Designing a nanobody against an ArsR family regulator

This site poses a problem of mixed chemistry. On the target, an ArsR family transcriptional regulator from Pseudomonadota, a loop bearing phenylalanine, proline, isoleucine and arginine lies beside a helix that displays an aromatic ring and both kinds of charge. A binder has to cover nonpolar surface while leaving each charged group access to water or a suitable partner. All structures and outcomes described here are computed predictions, and none comes from a laboratory measurement.

The target sequence is: MQTEPQLQEVLHALANRHRLMIIRWLADPKAHFPIQRDGDLTEDGVCVSFITDKTGLSQPTVTTHMQVLAKAGLVIPTRIKNWVYYRLNDAVAEQFLGELGALLRRS

The starting nanobody is: QVQLVESGGGLVQPGGSLRLSCAASGSISGPNDQGWYRQAPGEQRESVASMMRDGLTAYADSVKGRFTISRDNAKNTVALQMNSLKPEDTAVYYCHALAFRGDTHHDYWGQGTQVTVSS

A model of the two together, with the target as the first chain:
Amino acid sequence: MQTEPQLQEVLHALANRHRLMIIRWLADPKAHFPIQRDGDLTEDGVCVSFITDKTGLSQPTVTTHMQVLAKAGLVIPTRIKNWVYYRLNDAVAEQFLGELGALLRRS
Amino acid sequence: QVQLVESGGGLVQPGGSLRLSCAASGSISGPNDQGWYRQAPGEQRESVASMMRDGLTAYADSVKGRFTISRDNAKNTVALQMNSLKPEDTAVYYCHALAFRGDTHHDYWGQGTQVTVSS
């Protein structure tokens, strides 16, 4: 179960409009990304090149955003050939929602 | 300003064919990708066929060998040829483009065209 510092890390990782949008896309990747030639959108995640294209940012900038998300545990990187693929870490996302809910609710 | 407009949908018998077309009503410069998504009743939207800027294509496994995406760069149109149609191909089909407008990327979506495959 996450402690208070890890809750802060997830909140920090989400406190950016690009990272929030990336997470929204990764929560339903089939609805937002075309079929990949390598890697399954759900099982392996979304190629960093597709994320880069969709944000319109430089690839080094997207890589930095993905590293912030990965450090917080929100995304899981997988390397296939020469490319990195990212998928949402459902366990961390669910734990974060539970902890945030407990913090904000009084019952 | 920029609108994507689909055409070519309709009702067809199993085994039949349809050709969907998508045209832009404004300027879209050098799209990063173009393609077709579909959404069946009760399902989430998903990519069916895509074409990247460099011309590389990809297809959902369920349509490989039956569907073909093509592009006319001079007219800025994208088409989806759908052959050997099956009842499970019944869905609303959406045209999509990821492209620059000015100096930012934009997702452009059509309103959708209904394809119904039924006996």
């Amino acid at each position: 179960m996450q402690t208070e510092p890890q809750l802060q890390e997830v909140l920090h990782a989400l406190a950016n409009r690009h990272r929030l949008m990336i997470i929204r896309w990764l929560a339903d990747p089939k609805a937002h990304f075309p079929i990949q030639r390598d890697g399954d959108l759900t099982e392996d995640g979304v190629c960093v090149s597709f994320i880069t294209d969709k944000t319109g940012l430089s690839q080094p900038t997207v890589t930095t955003h993905m590293q912030v998300l990965a450090k917080a545990g929100l995304v899981i990187p997988t390397r296939i050939k020469n490319w990195v693929y990212y998928r949402l870490n459902d366990a961390v996302a669910e734990q974060f929602l539970g902890e945030l809910g407990a913090l904000l609710r009084r019952s | 300003q920029v609108q994507l407009v689909e055409s070519g949908g309709g009702l067809v018998q199993p085994g039949g064919s349809l050709r969907l077309s998508c045209a832009a009503s404004g300027s879209i410069s050098g799209p990063n990708d173009q393609g077709w998504y579909r959404q069946a009743p009760g399902e989430q939207r998903e990519s069916v066929a895509s074409m990247m800027r460099d011309g590389l294509t990809a297809y959902a496994d369920s349509v490989k060998g039956r569907f073909t995406i093509s592009r006319d760069n001079a007219k800025n149109t994208v088409a989806l040829q759908m052959n050997s149609l099956k009842p499970e191909d019944t869905a609303v089909y959406y045209c999509h483009a990821l492209a620059f407008r000015g100096d930012t990327h934009h997702d452009y979506w059509g309103q959708g065209t209904q394809v119904t495959v039924s006996s």

Residues are numbered sequentially along each chain, without an antibody numbering scheme. At the start, the binder's framework residues Tyr37, Arg45 and Ser47 meet the target between Ala31 and Ile35. In CDR2, Met52 rests on the target's Pro34 and Phe50, and the Thr57 backbone hydrogen-bonds to the target's Arg37. In CDR3, Leu98, His105 and Asp107 gather around the target's Asp53 and Lys54.

Mutations are always in the binder. Each design is made from and compared with the baseline, meaning the best design so far.

Design 1. Leu98Ile, in CDR3, is far inferior to the baseline by the score. Leucine lies against the target's Asp53 and Lys54, but with isoleucine no reliable binding arrangement is predicted. The two are isomers, so shape is the likely issue: isoleucine branches next to the backbone and may not fit the same space.

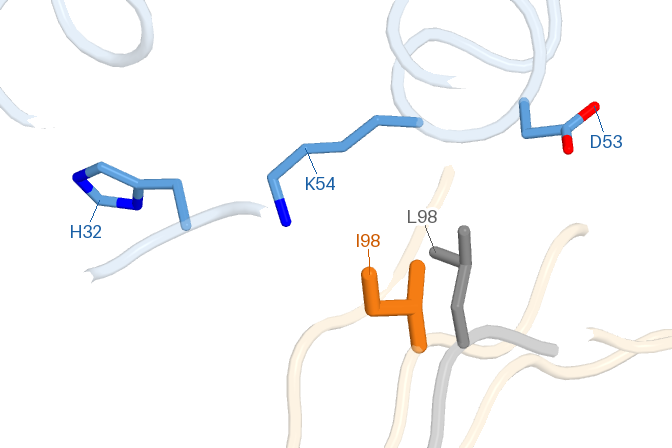
Leu98Ile is shown near the target's His32, Asp53 and Lys54, with the old side chain gray, the new one orange and target residues blue. Each close-up shows one of several predicted models, with close polar atoms joined by dashes; the discussion ignores those that don't recur across predictions.

Design 2. Leu98Gln also scores as far inferior. A polar amide might seem a good neighbor for the target's Asp53 and Lys54, yet the model cannot place this binder with confidence. Charged side chains have nonpolar stems, and leucine perhaps covers these in a way neither replacement can.

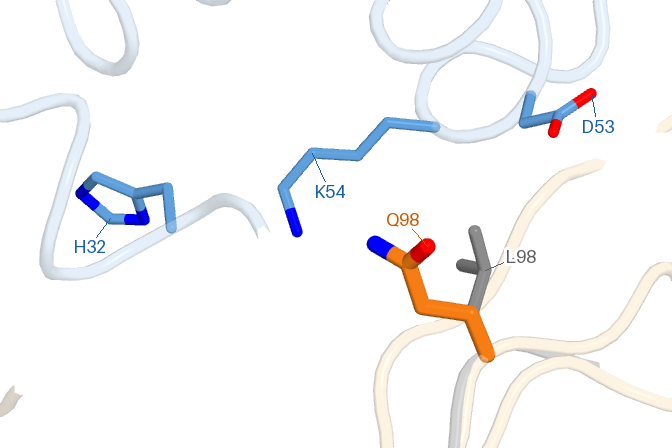
Leu98Gln is laid onto the earlier design's pose beside the target's His32, Asp53 and Lys54.

Design 3. With Ser50Ile in CDR2, the design is far inferior by the score. The serine only grazes the target's Pro34 and Ile35. Isoleucine could in principle offer them more nonpolar surface, but no dependable complex emerges, so there are no new contacts to explain the result.

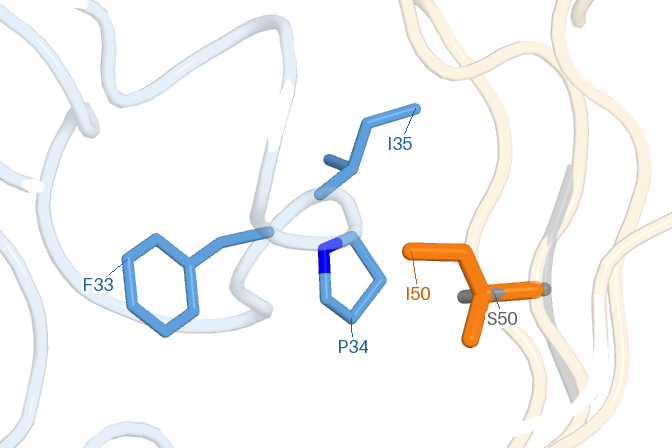
Ser50Ile is overlaid on the earlier pose near the target's Phe33, Pro34 and Ile35.

Design 4. Ala58Val and Tyr59His in CDR2, combined with Leu98Ile and Asp107Arg in CDR3, give a far inferior score. The original CDR2 residues just brush the target's Ile35, while Asp107 forms a salt bridge with the target's Lys54. The variant's placement is uncertain. Arginine might repel that lysine, but Leu98Ile is damaging enough alone that the other mutations cannot be judged.

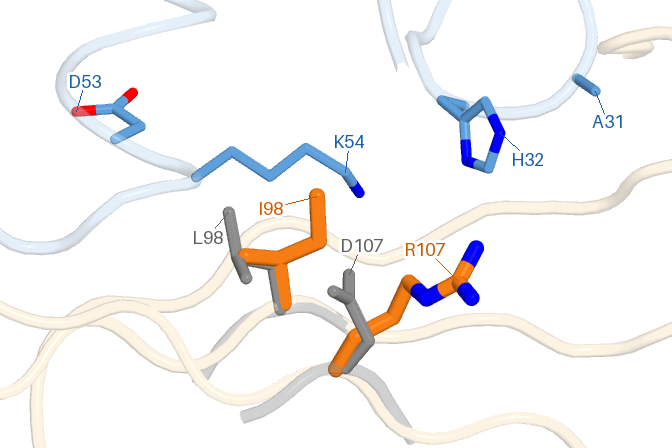
Leu98Ile and Asp107Arg are laid onto the earlier pose with the target's Ala31, His32, Asp53 and Lys54.

Design 5. Asp33Trp, in CDR1, is superior by the score and becomes the baseline. Where aspartate hardly reaches the target's Pro34, tryptophan lies against the target's Phe33, Pro34, Phe50 and Asp53. Its broad ring probably suits these aromatic and proline surfaces, and bridges loop and helix.

The surroundings adjust too. The binder's Asn32 now meets the target's Asp53, Ser50 meets the target's Pro34, and Ser47 hydrogen-bonds to the target's Ile35 backbone. The binder's Tyr37 and Arg45 lose their contacts with the target's Phe33 and Ala31, respectively.

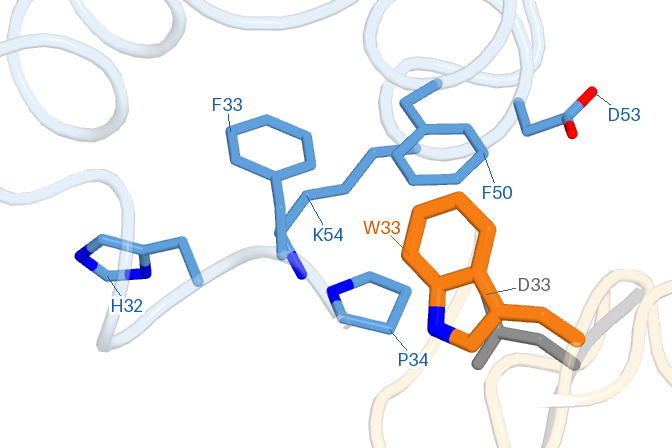
Asp33Trp is shown among the target's His32, Phe33, Pro34, Phe50, Asp53 and Lys54.

Design 6. Met52Phe, in CDR2, is about level with the baseline by the score and is not kept. Methionine now touches the target's Phe50, whereas phenylalanine reaches Pro34 as well, and the binder's Arg45 regains its hydrogen bond. However, the binder's Ser50 loses hold of the target's Pro34 and Ile35, and Ala58 leaves the target's Arg37. The gains and losses appear to cancel.

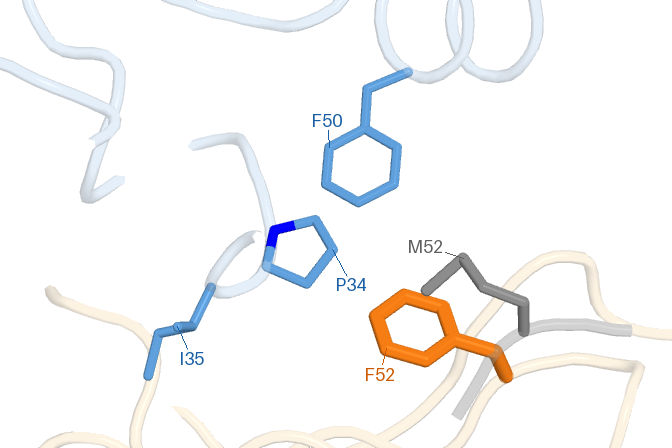
Met52Phe is shown with the target's Pro34, Ile35 and Phe50.

Design 7. The CDR3 mutation Phe100Ile proves inferior by the score. Phenylalanine only skims the target's Gly56, while isoleucine settles against the target's Lys54. The contacts do not explain the decline, a reminder that an added contact need not improve a design.

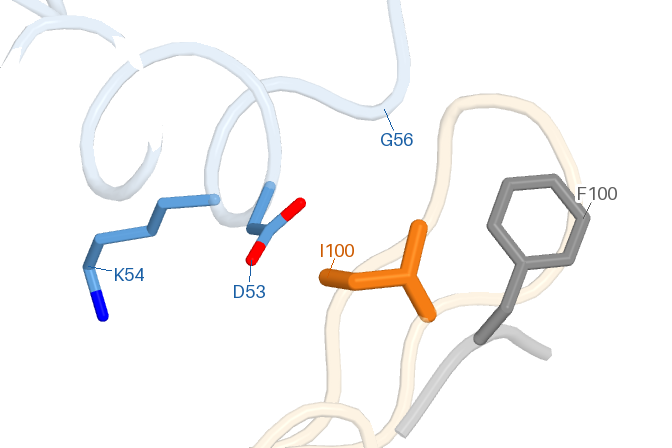
Phe100Ile is drawn beside the target's Asp53, Lys54 and Gly56.

Design 8. His105Pro, in CDR3, leaves the score essentially unchanged, so the baseline stays. Histidine's hydrogen bond to the target's Asp53 backbone gives way to proline packing against the target's Met21 and Lys54. The binder's Asn32 trades its packing on Asp53 for a hydrogen bond to that backbone, which may compensate. The binder's Met52 and Phe100 gain contacts with the target's Pro34 and Thr55, while Ser47 loses its hydrogen bond and Ser50 its packing.

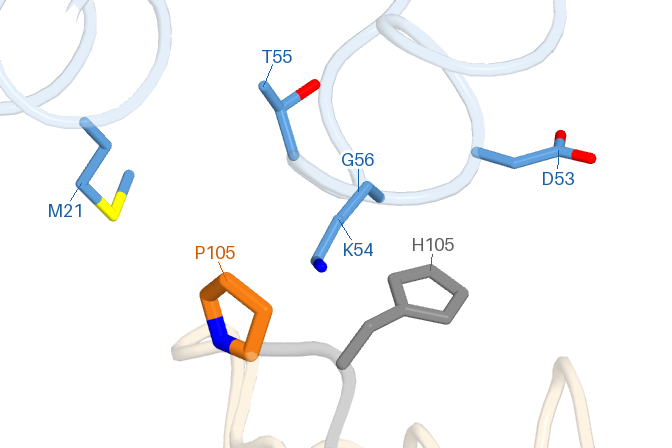
His105Pro is shown with the target's Met21, Asp53, Lys54, Thr55 and Gly56.

Design 9. At the same position, His105Lys is inferior by the score. Lysine preserves the hydrogen bond to the target's Asp53 backbone and adds packing on the target's Asp53 and Gly56, so contacts alone do not account for this. Possibly a flexible, positive side chain near the target's Lys54 costs more than a compact ring does.

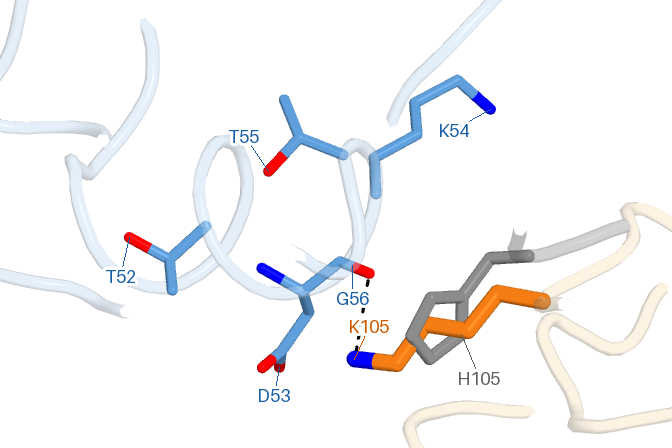
His105Lys appears beside the target's Thr52, Asp53, Lys54, Thr55 and Gly56.

Design 10. Ser50Pro yields a design far inferior by the score. In the baseline, this serine touches the target's Pro34 and hydrogen-bonds to the target's Ile35 backbone; with proline, the model finds no convincing arrangement. Proline restricts the backbone and lacks an amide hydrogen, so it may distort the strand leading into the CDR2 loop.

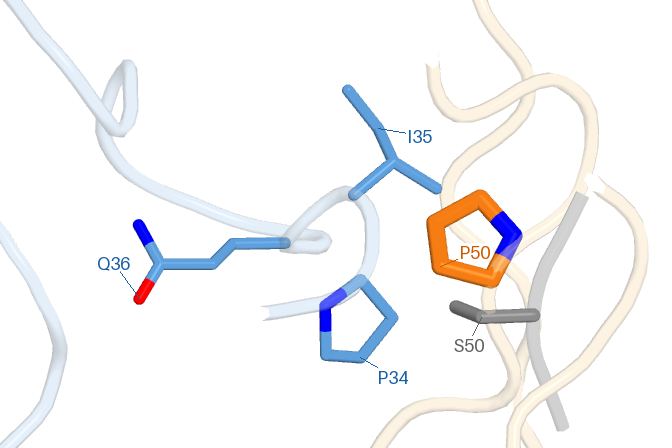
Ser50Pro is laid onto the earlier pose near the target's Pro34, Ile35 and Gln36.

Design 11. By the score, Met52Tyr is inferior. Tyrosine rests on the target's Phe50, as methionine does. Since phenylalanine is tolerated here, the ring is unlikely to be the trouble, and the added hydroxyl may be poorly accommodated in this nonpolar setting.

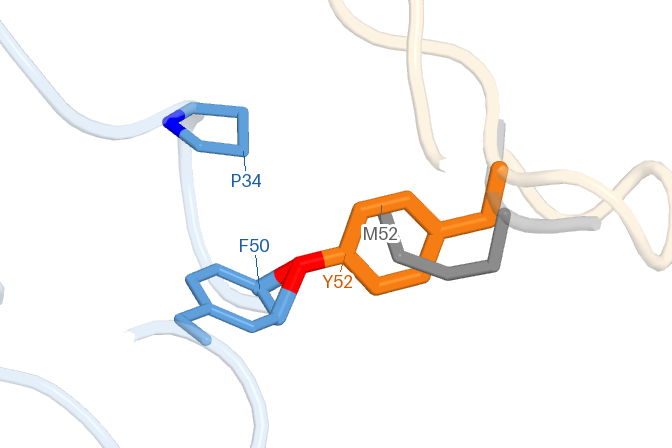
Met52Tyr is shown against the target's Pro34 and Phe50.

Design 12. Trp33Glu scores as far inferior. Tryptophan spans the target's Phe33, Pro34, Phe50 and Asp53, whereas the glutamate variant cannot be positioned reliably. The mutation removes a large ring and may bring negative charge close to Asp53. Like the starting aspartate, glutamate seems a poor match for this patch.

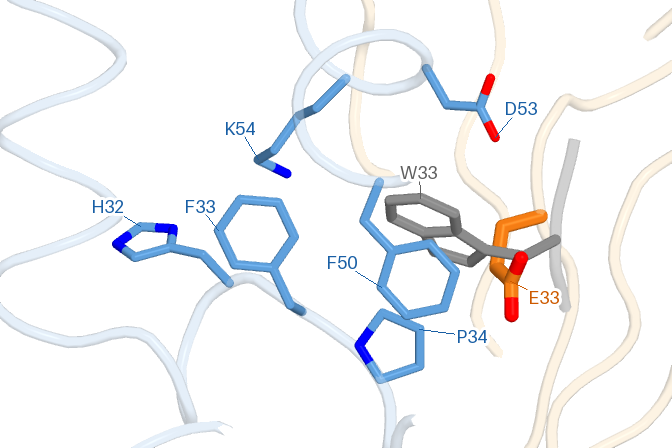
Trp33Glu is shown among the target's His32, Phe33, Pro34, Phe50, Asp53 and Lys54.

Design 13. Ala58Phe, in CDR2, is far inferior by the score. The baseline's alanine nestles against the target's Ile35, Gln36 and Arg37, but no trustworthy complex is predicted with phenylalanine. Where a methyl group already reaches the target, a ring probably has too little room.

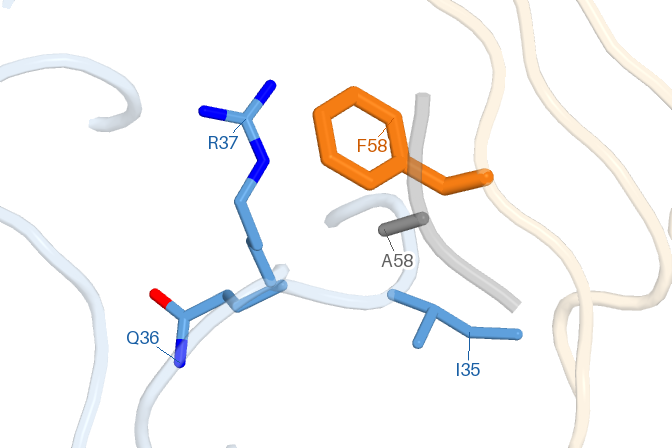
Ala58Phe is drawn with the target's Ile35, Gln36 and Arg37.

Design 14. With Asp107Tyr in CDR3, the score is far inferior. Aspartate pairs with the target's Lys54, and the tyrosine variant has no well-defined placement. Losing that salt bridge is a plausible cause, though the added bulk could also contribute.

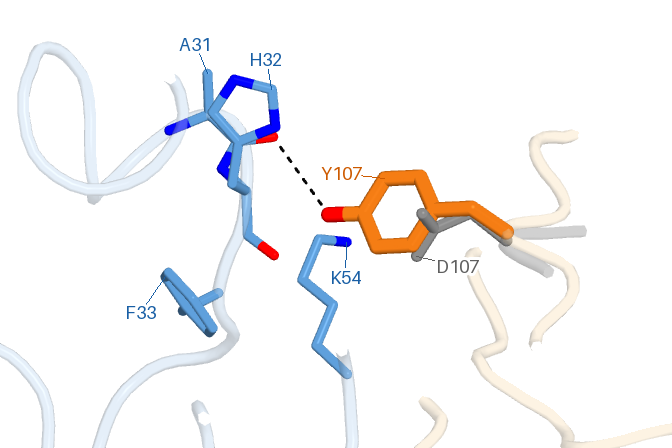
Asp107Tyr is shown near the target's Ala31, His32, Phe33 and Lys54.

Design 15. Leu56Glu in CDR2, together with Phe100Ser, Asp103Gly and His105Pro in CDR3, is superior by the score, and all four enter the baseline. Glutamate keeps leucine's packing against the target's Arg37 and adds a salt bridge, although the binder's Thr57 loses its backbone hydrogen bond to that arginine. Pro105 exchanges histidine's hydrogen bond for packing on the target's Lys54, Thr55 and Gly56.

Ser100 gives up a marginal touch on the target's Gly56, and binder position 103 has no persistent contact before or after. The new charge pair is an appealing explanation, since His105Pro alone is neutral, but no design isolates it.

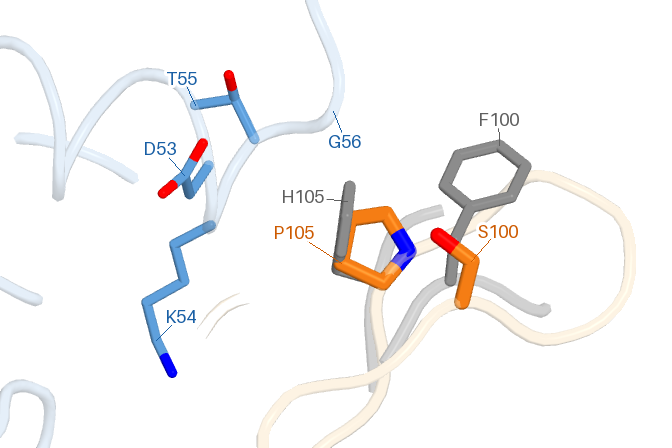
His105Pro and Phe100Ser are shown beside the target's Asp53, Lys54, Thr55 and Gly56.

Design 16. Ser50Leu is superior by the score and is carried forward. Leucine gives up serine's hydrogen bond to the target's Ile35 backbone, keeps contact with Pro34 and extends to the target's Phe50. The binder's Trp33 gains a hydrogen bond to the target's Asp53 and packing on Lys54, while the binder's Tyr37 now meets the target's Pro34.

Leucine seems to fill out the nonpolar cluster around the tryptophan. The contrast with Ser50Ile suggests that the branch point matters, although that mutation is made on a different baseline.

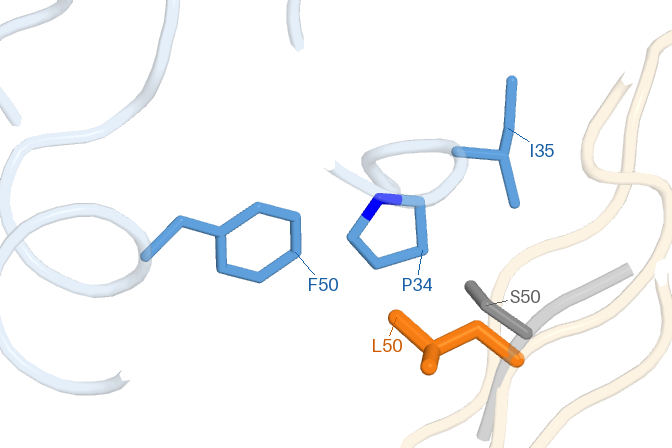
Ser50Leu is shown with the target's Pro34, Ile35 and Phe50.

Design 17. Asn32Gln in CDR1, Leu50Ile and Glu56Thr in CDR2, and Asp107Ser in CDR3 are together far inferior by the score. Glutamine rests on the target's Asp53 just as asparagine does. Isoleucine keeps the target's Pro34 but touches Ile35 in place of Phe50. Thr56 and Ser107 only graze the target's Arg37 and Lys54, so both salt bridges disappear. These losses plausibly add up, but their separate effects are unknown.

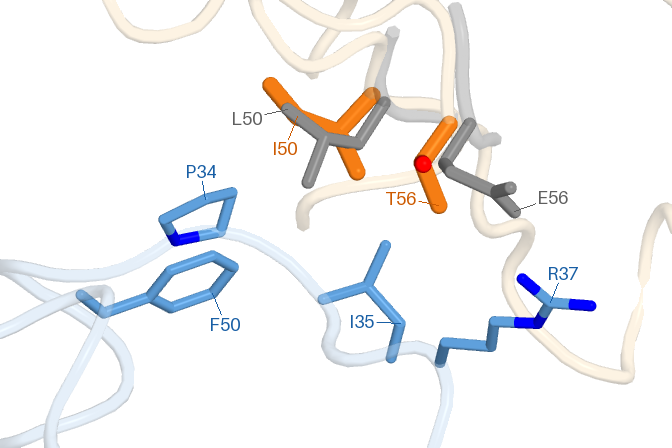
Leu50Ile and Glu56Thr are shown with the target's Pro34, Ile35, Arg37 and Phe50.

The best design overall is design 16, which carries Asp33Trp, Ser50Leu, Leu56Glu, Phe100Ser, Asp103Gly and His105Pro. It is far superior to the starting nanobody by the score, and its interface is predicted with confidence.

Its sequence is: QVQLVESGGGLVQPGGSLRLSCAASGSISGPNWQGWYRQAPGEQRESVALMMRDGETAYADSVKGRFTISRDNAKNTVALQMNSLKPEDTAVYYCHALASRGGTPHDYWGQGTQVTVSS

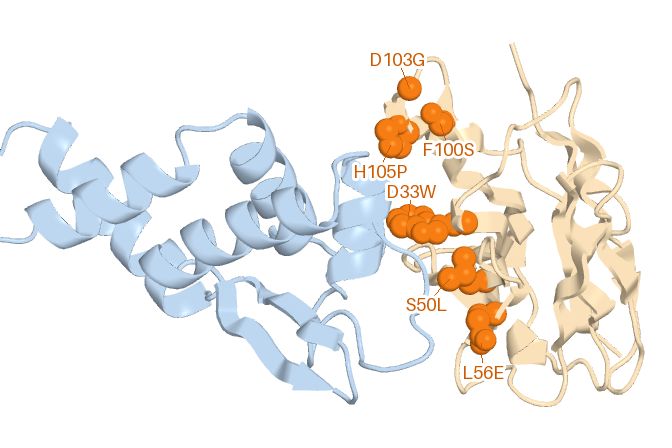
The whole final complex shows the target in pale blue and the binder in pale orange, with side chains that differ from the start as orange spheres.

For this target, the predictions favor a nonpolar center flanked by complementary charges. The center covers the target's Pro34 and Phe50, using tryptophan at binder position 33 and leucine at 50, the two residues whose benefit is shown by single mutations. Methionine or phenylalanine suits binder position 52, and the framework's Tyr37 and Ser47 support the contact with the target's loop.

On the flanks, the predictions favor the binder's Asp107 opposite the target's Lys54 and, less certainly, Glu56 opposite the target's Arg37. Binder position 98 does best with leucine beside the target's Asp53, position 58 with a small alanine against the target's loop, and position 105 with proline or histidine.

The predictions argue against acidic residues at binder position 33, isoleucine or proline at 50, tyrosine at 52, a bulky ring at 58, isoleucine or glutamine at 98, isoleucine at 100, lysine at 105, and giving up the negative charge at 107.